# Substitutions in a minibinder against an EexN family lipoprotein

The target, a bacterial EexN family lipoprotein: MKKICTLLMSIFILSACGEDTKSSDWWLNHPKEATEKYKECKKSGEDSVNCQNVKKVAGIIGRTYGPMLEILKAESAEYDKQHGLNR

The starting binder, 63 residues long: PVTIDQFFDTLGRFYVRVYDRGLDEDEAEAIGELYYDAFETAHNNGDPLAEIYYRELAAIAEA

Folding the sequences together gives this model.
Amino acid sequence: MKKICTLLMSIFILSACGEDTKSSDWWLNHPKEATEKYKECKKSGEDSVNCQNVKKVAGIIGRTYGPMLEILKAESAEYDKQHGLNR
Amino acid sequence: PVTIDQFFDTLGRFYVRVYDRGLDEDEAEAIGELYYDAFETAHNNGDPLAEIYYRELAAIAEA
Repeated sequence: MKKICTLLMSIFILSACGEDTKSSDWWLNHPKEATEKYKECKKSGEDSVNCQNVKKVAGIIGRTYGPMLEILKAESAEYDKQHGLNR
Repeated sequence: PVTIDQFFDTLGRFYVRVYDRGLDEDEAEAIGELYYDAFETAHNNGDPLAEIYYRELAAIAEA
């Protein structure tokens, strides 16, 4: 995809470039991109197919990709705090 | 009822707990995929088993 995202297809490029839907397998093989997308999904509350696909495999990505693991650990710690688990 | 986002949050916690305990990560990945497939199928069909799959995974993640 060119950076202009083809002006016709992505007239809204400046405001929001439409993302192609990527499979969970794609996210597994692109851990940096998956981590960035995961953060966007959690911050915005986005409920897209891409967000569902990346969330499905985020824990698997965290097995070998430290930046994702740290995000998941922080979320787990926050969950425990909110539910009185204090782990 | 349990939403798919609640299930995904629980799935992430499950993986973190497995990694923290030093359990077999390959087995954890297989278990996580099996629970996801079972949950998705039950949830899409309105099957109350979806709640059971969610609770079982959550119990593992909290143990």

The site was mostly helical and rich in basic residues, including K42, K55, K56 and R63. The target also offered accessible backbone at G59, nonpolar surface at I60, L72, Y79 and L85, and a negative charge at D80. The binder's first helix made most of the contacts, while its second met target K56, I60 and R63, and its third reached target Y79 and L85.

All structures and changes in binding described here were computed, not measured. Each trial was compared with its parent, the best design up to that point.

## Trial 1: D5->L

The substitution D5->L, in the binder's first helix, was predicted to weaken binding. D5 had formed a salt bridge with target K55, which leucine cannot do. Losing that pair may have mattered, but the variant could not be placed reliably, so its contacts were uncertain. The parent was kept.

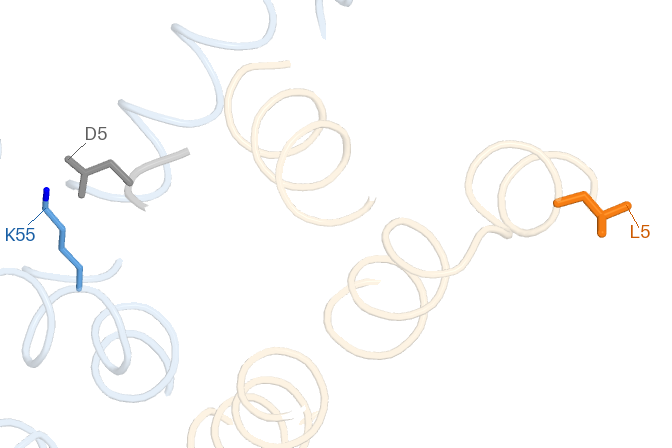
D5->L near target K55, with the variant laid onto the parent's pose, the old side chain gray, the new one orange and the target residue blue. Only one of the repeated predictions is pictured each time, with dashes for its possible hydrogen bonds; some don't hold up in repeat predictions, and the text doesn't count them.

## Trial 2: E25->P

With E25->P in the second helix, the modelled interaction became much stronger. Glutamate had both rested against target R63 and paired with its charge; proline kept only the packing. The contacts alone did not explain the gain. Proline restricts the backbone and is often favorable in a helix's first turn, so it may have steadied this segment. The variant became the parent.

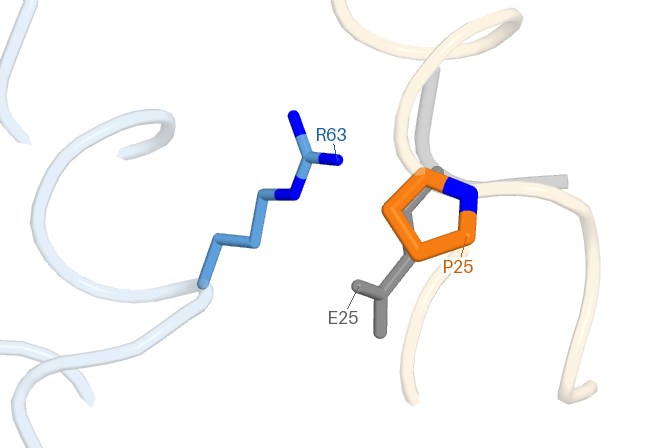
E25->P beside target R63.

## Trial 3: G12->N

G12->N, in the first helix, was superior by the score. Glycine had made no consistent contact, whereas asparagine hydrogen-bonded to the backbone of target K55 and G59. Binder E62 also gained packing against target Y79. A short amide probably suited this spot because it could reach main-chain groups without much bulk. N12 was carried forward.

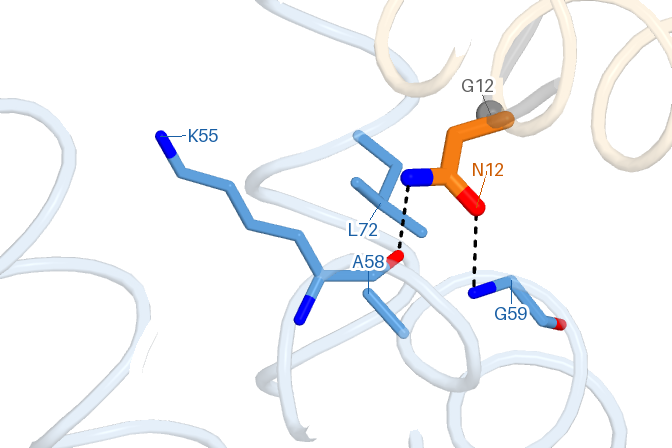
G12->N among target K55, A58, G59 and L72.

## Trial 4: Y15->F

Predicted binding was essentially unchanged by Y15->F in the first helix. Both rings lay against target G59 and I60, suggesting that the hydroxyl added little. Binder N12 lost its bond to the target K55 backbone, and binder E62 its packing on target Y79, at no evident net cost. The parent retained Y15.

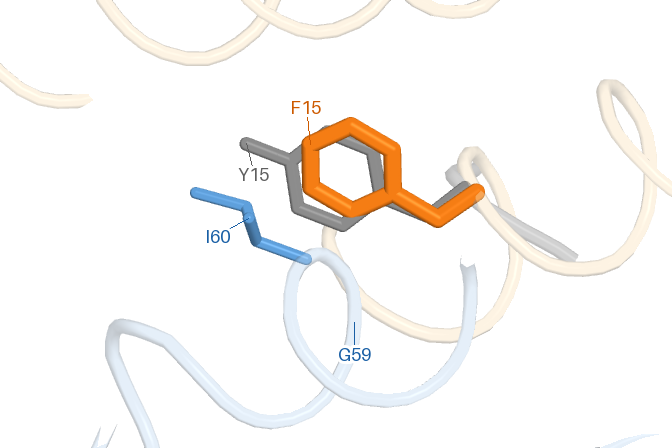
Y15->F beside target G59 and I60.

## Trial 5: D9->L

The modelled interaction got weaker with D9->L in the first helix. The salt bridge to target K42 gave way to packing against target Y79. Binder R13 gained a hydrogen bond to target S76 and a salt bridge to D80, but binder E62 lost its hydrogen bond and packing with Y79. The new contacts apparently did not repay the losses, and D9 stayed.

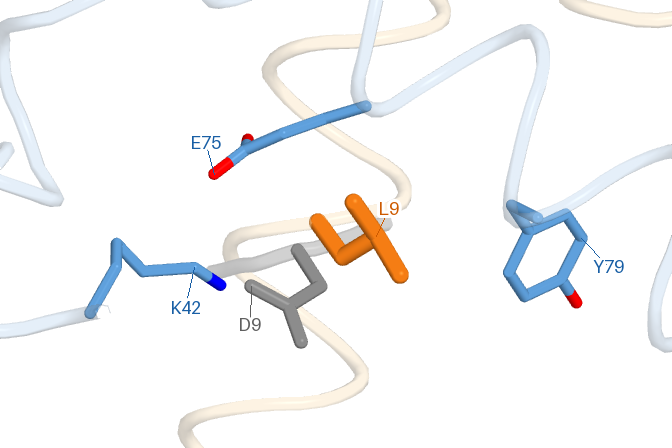
D9->L with target K42, E75 and Y79.

## Trial 6: D9->W

At the same position, D9->W was inferior by the score. Tryptophan gave up the bridge to target K42 and lay against E75 and Y79. Binder R13 exchanged packing on target S76 for hydrogen bonds and paired with D80, while binder E62 again lost hold of Y79. A large nonpolar surface did not seem sufficient here, and the parent stood.

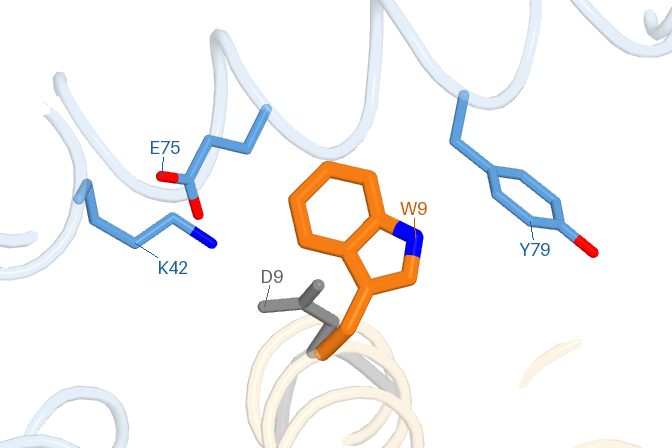
D9->W with target K42, E75 and Y79.

## Trial 7: V16->K

V16->K, in the first helix, was predicted to weaken binding and was set aside. Valine had nestled against target L72 and K73. Lysine found no lasting contact, and the binder adopted a different pose. A long, positive side chain was probably a poor match for a leucine and another lysine.

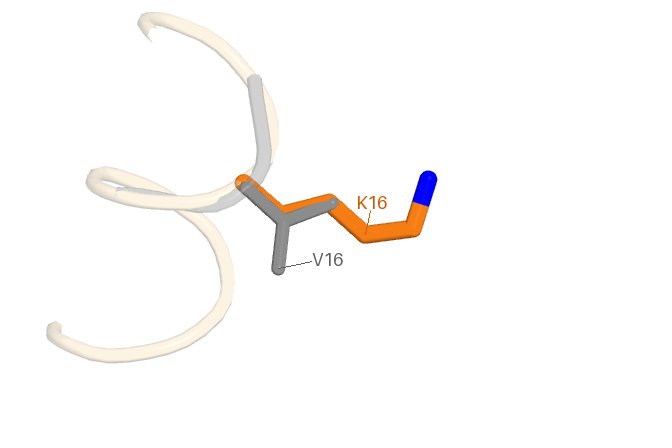
V16->K, with the parent laid onto the new pose and no target residue near enough to draw.

## Trial 8: N12->P

N12->P made the modelled interaction much weaker. Proline touched target L72 but lost the bonds to the K55 and G59 backbone. Other contacts shifted: binder D9 replaced D5 as the partner of target K55, binder I4 met target Q52, and binder E40 paired with target K56. Lacking a backbone amide hydrogen, proline probably also distorted the middle of the first helix. N12 remained.

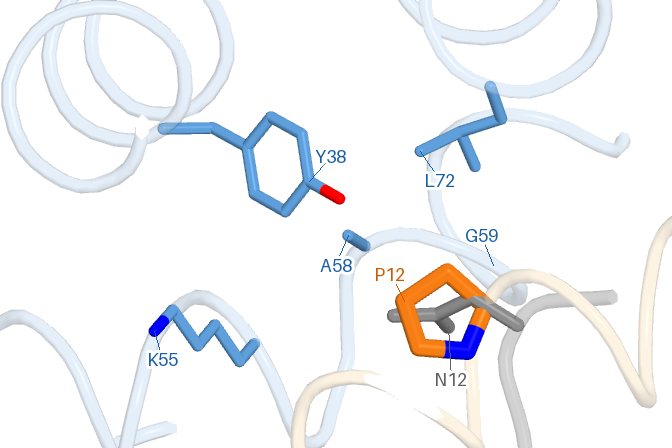
N12->P among target Y38, K55, A58, G59 and L72.

## Trial 9: D9->F

D9->F was predicted to strengthen binding and entered the parent. Phenylalanine traded the salt bridge with target K42 for packing against Y79. Binder R13 gained bonds to target S76 and D80, and binder E62 lost its contacts with Y79. Leucine had produced the same changes with the opposite outcome, so the contacts did not explain the difference. Perhaps a single aromatic ring fitted this parent better than leucine or the larger tryptophan.

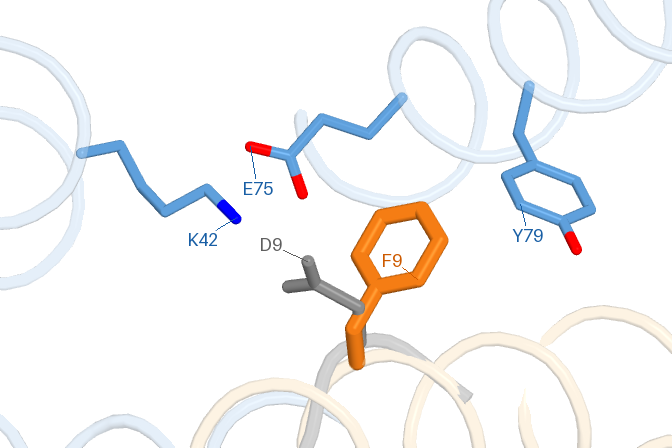
D9->F with target K42, E75 and Y79.

## Trial 10: N12->A and Y15->W

Together, N12->A and Y15->W were far inferior by the score, and neither was kept. Asparagine had bonded to the backbone of target K55 and G59 and touched A58; alanine only grazed G59 and L72. Tryptophan covered target G59 and I60, as tyrosine had. Lost hydrogen bonds, an oversized ring or both could have been responsible, and this trial could not separate them.

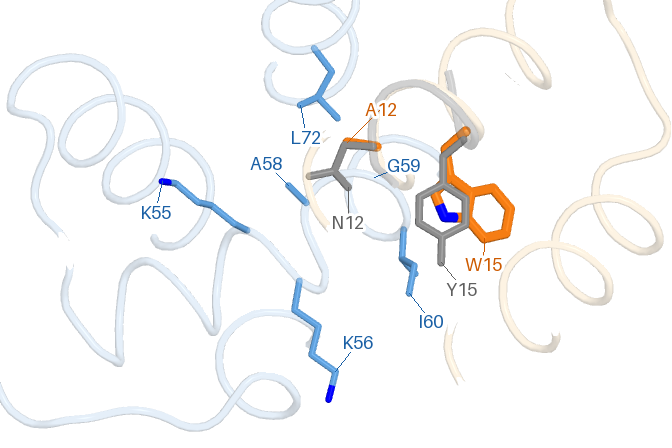
N12->A and Y15->W with target K55, K56, A58, G59, I60 and L72.

## Trial 11: F8->D

After F8->D in the first helix, the modelled interaction was weaker. The ring had spanned target Q52, K55 and K56, whereas aspartate reached only K55. An acid might seem a natural partner for lysines, but their hydrocarbon stems also offer a packing surface, which this position appeared to use. The parent kept F8.

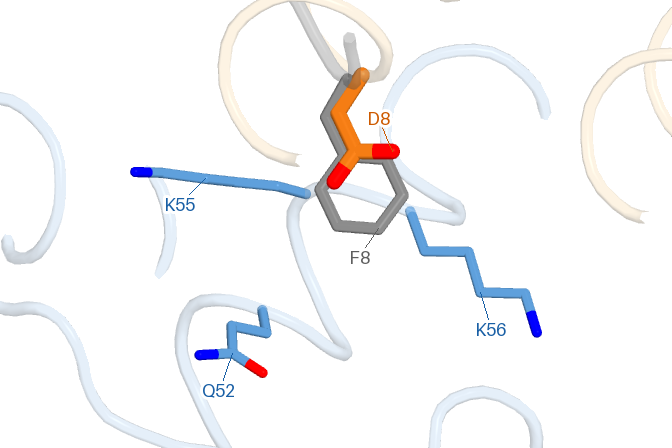
F8->D beside target Q52, K55 and K56.

## Trial 12: N12->F

N12->F was predicted to weaken binding greatly. The backbone bonds to target K55 and G59 and the contact with A58 disappeared, and the ring lay against L72 and E75 instead. Phenylalanine was probably too bulky for the space that asparagine had occupied. The variant was dropped.

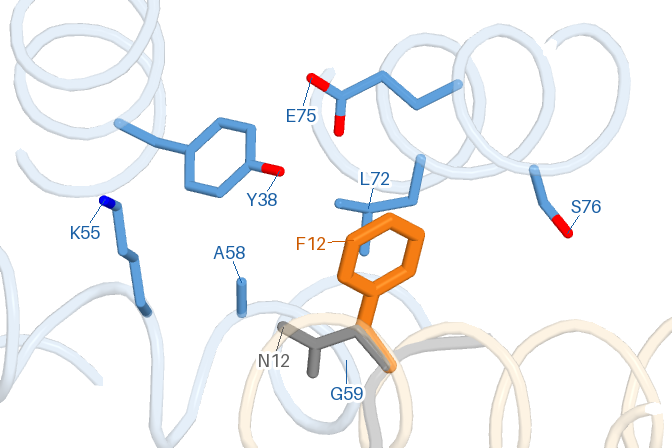
N12->F among target Y38, K55, A58, G59, L72, E75 and S76.

## Trial 13: E62->D

In the third helix, E62->D proved superior by the score. The substitution preserved the charge while shortening the side chain by one methylene group. Both residues rested against L85 in a target loop, so the contacts gave no clear reason for the gain. D62 was carried forward.

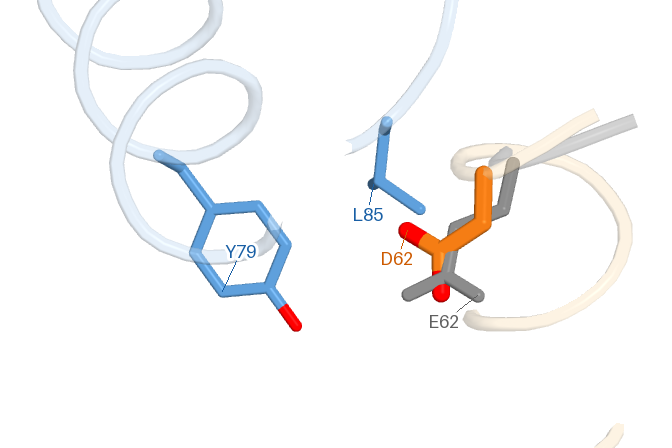
E62->D near target Y79 and L85.

## Trial 14: E27->R

The charge reversal E27->R, in the second helix, left the modelled interaction about the same. Neither side chain engaged the target consistently, which probably explained the tolerance. The parent retained E27.

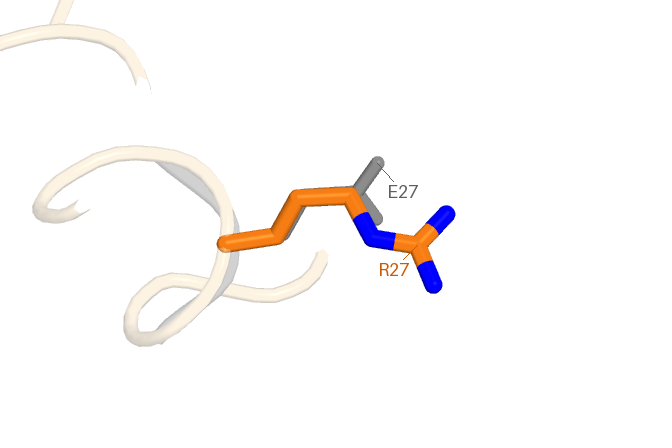
E27->R, with no target residue near enough to draw.

## Trial 15: F8->L and Y36->V

The modelled interaction grew stronger when F8->L in the first helix was combined with Y36->V in the second. The smaller side chains kept the same target partners: Q52, K55 and K56 for position 8, and K56 for position 36. Binder E40 gained a salt bridge to K56, while binder N12 lost contact with target A58 and binder R13 lost a bond to the target S76 backbone. Less bulk may have eased the fit around K56, although neither substitution could be credited alone. Both entered the parent.

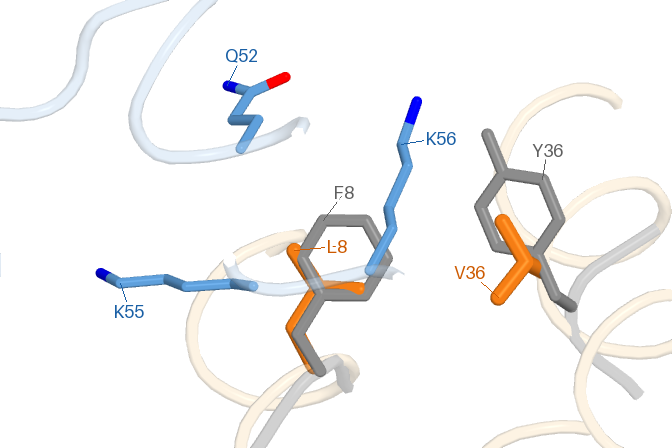
F8->L and Y36->V with target Q52, K55 and K56.

## Trial 16: N12->A

On its own, N12->A was about level with the parent by the score and was not adopted. Alanine lost the bonds to the target K55 and G59 backbone and only brushed L72, where asparagine had packed. Binder L11 gained contact with target K56, and binder R13 lost a hydrogen bond to target S76.

In this parent, small size seemed to matter more at position 12 than hydrogen bonding. That cast suspicion on Y15->W, or on the combination, in trial 10, although the parent had since changed.

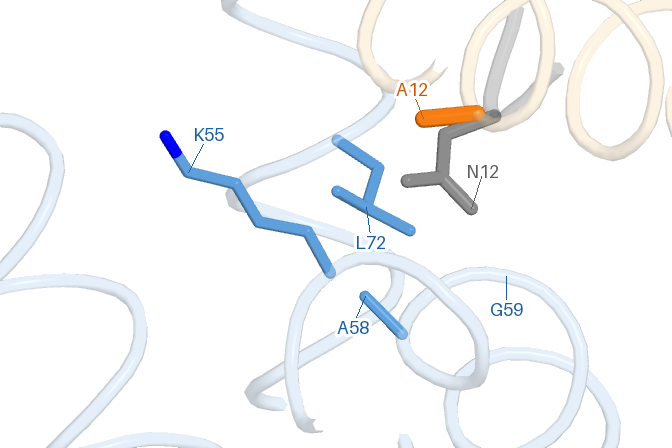
N12->A among target K55, A58, G59 and L72.

## Trial 17: L8->E and Y19->Q

The first-helix pair L8->E and Y19->Q was predicted to weaken binding sharply. Glutamate still touched target K55 and K56 but lost Q52. Tyrosine had bonded to the target G59 backbone and lain against G59 and R63, whereas glutamine scarcely reached R63 and L69.

Elsewhere, binder D5 came near the like charge of target D47, and binder F9 and D62 lost contact with target E75 and L85, respectively, though binder R13 gained a bond to the target S76 backbone. Poorer packing at both substituted positions plausibly contributed, in unknown shares. Neither substitution was kept.

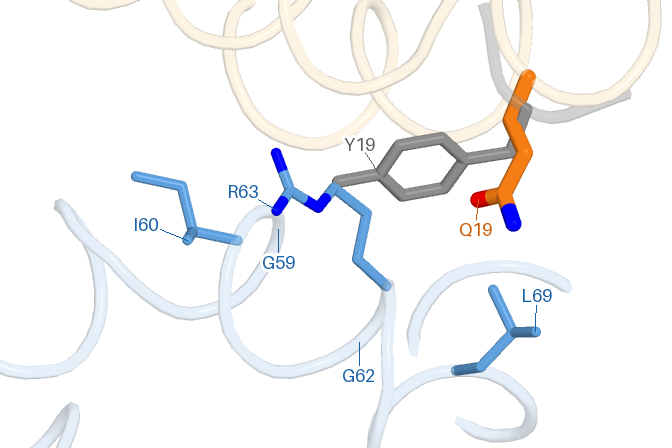
Y19->Q with target G59, I60, G62, R63 and L69.

## Trial 18: E40->A

E40->A, in the second helix, made no appreciable difference to predicted binding. The salt bridge to target K56 vanished, and alanine formed no stable contact in its place. Surface charge pairs often contribute little because water competes for both partners, which may have applied here. E40 stayed.

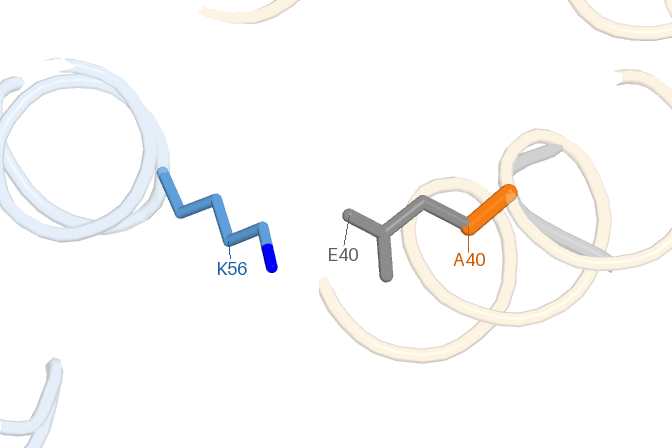
E40->A near target K56.

## Trial 19: F9->L

With F9->L, the modelled interaction held roughly steady, and the parent was retained. Leucine lay against target E75 and Y79 as phenylalanine had, while binder R13 lost its hydrogen bond to target S76. Leucine had fared worse than phenylalanine in trials 5 and 9, so the preference apparently depended on the rest of the binder.

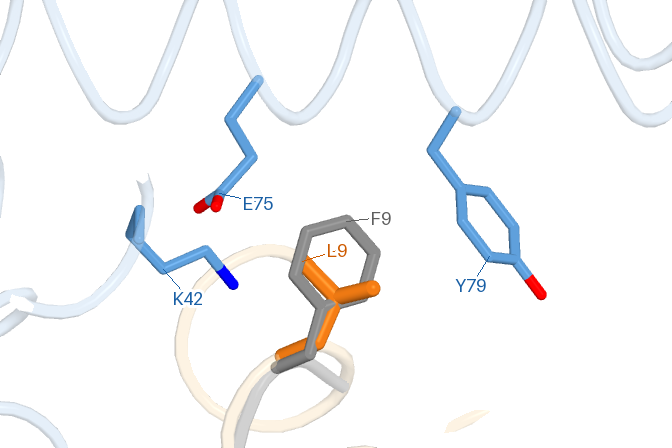
F9->L with target K42, E75 and Y79.

## The final design

The best design was the variant from trial 15: PVTIDQFLFTLNRFYVRVYDRGLDPDEAEAIGELYVDAFETAHNNGDPLAEIYYRELAAIADA

It carried F8->L, D9->F, G12->N, E25->P, Y36->V and E62->D. It was far superior to the start by the score, and its interface was predicted with confidence.

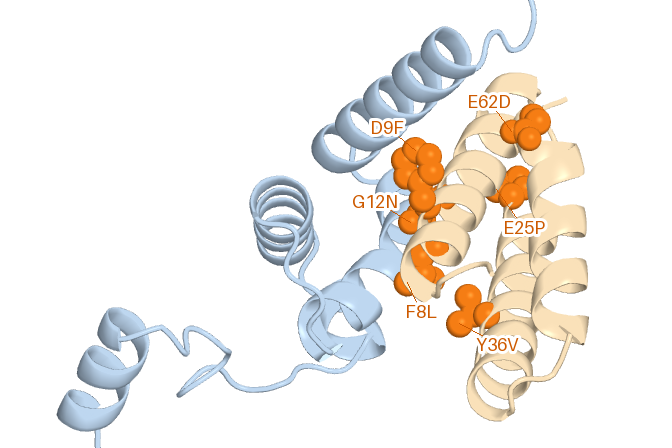
The final complex, with the target pale blue, the binder pale orange and the side chains that differ from the start as orange spheres.

## What this target wants from a binder

The predictions favored a first helix that packed closely along the target. This meant a nonpolar residue at binder position 8 against target Q52, K55 and K56; phenylalanine at 9 against E75 and Y79, with leucine comparable in the final design; tyrosine or phenylalanine at 15 over G59 and I60; and valine at 16 against L72 and K73. Position 12 suited a small side chain, either asparagine or, in the final design, alanine. Tyrosine at 19 bonded to the target backbone, though it was never varied alone.

Around this core, the favored binder had P25 against target R63, D62 against target L85, and V36, tested only with L8, against target K56. It kept salt bridges from D5 to target K55, from R13 and R17 to target D80, and from D26 and E29 to target R63, while the one from E40 appeared dispensable.

The predictions disfavored proline or a bulky ring at 12, aspartate at 8, lysine at 16, leucine at 5 and tryptophan at 9, and possibly tryptophan at 15 as well. Despite the site's many charges, they favored well-fitted, uncharged side chains along the center of the interface, with charged partners around them.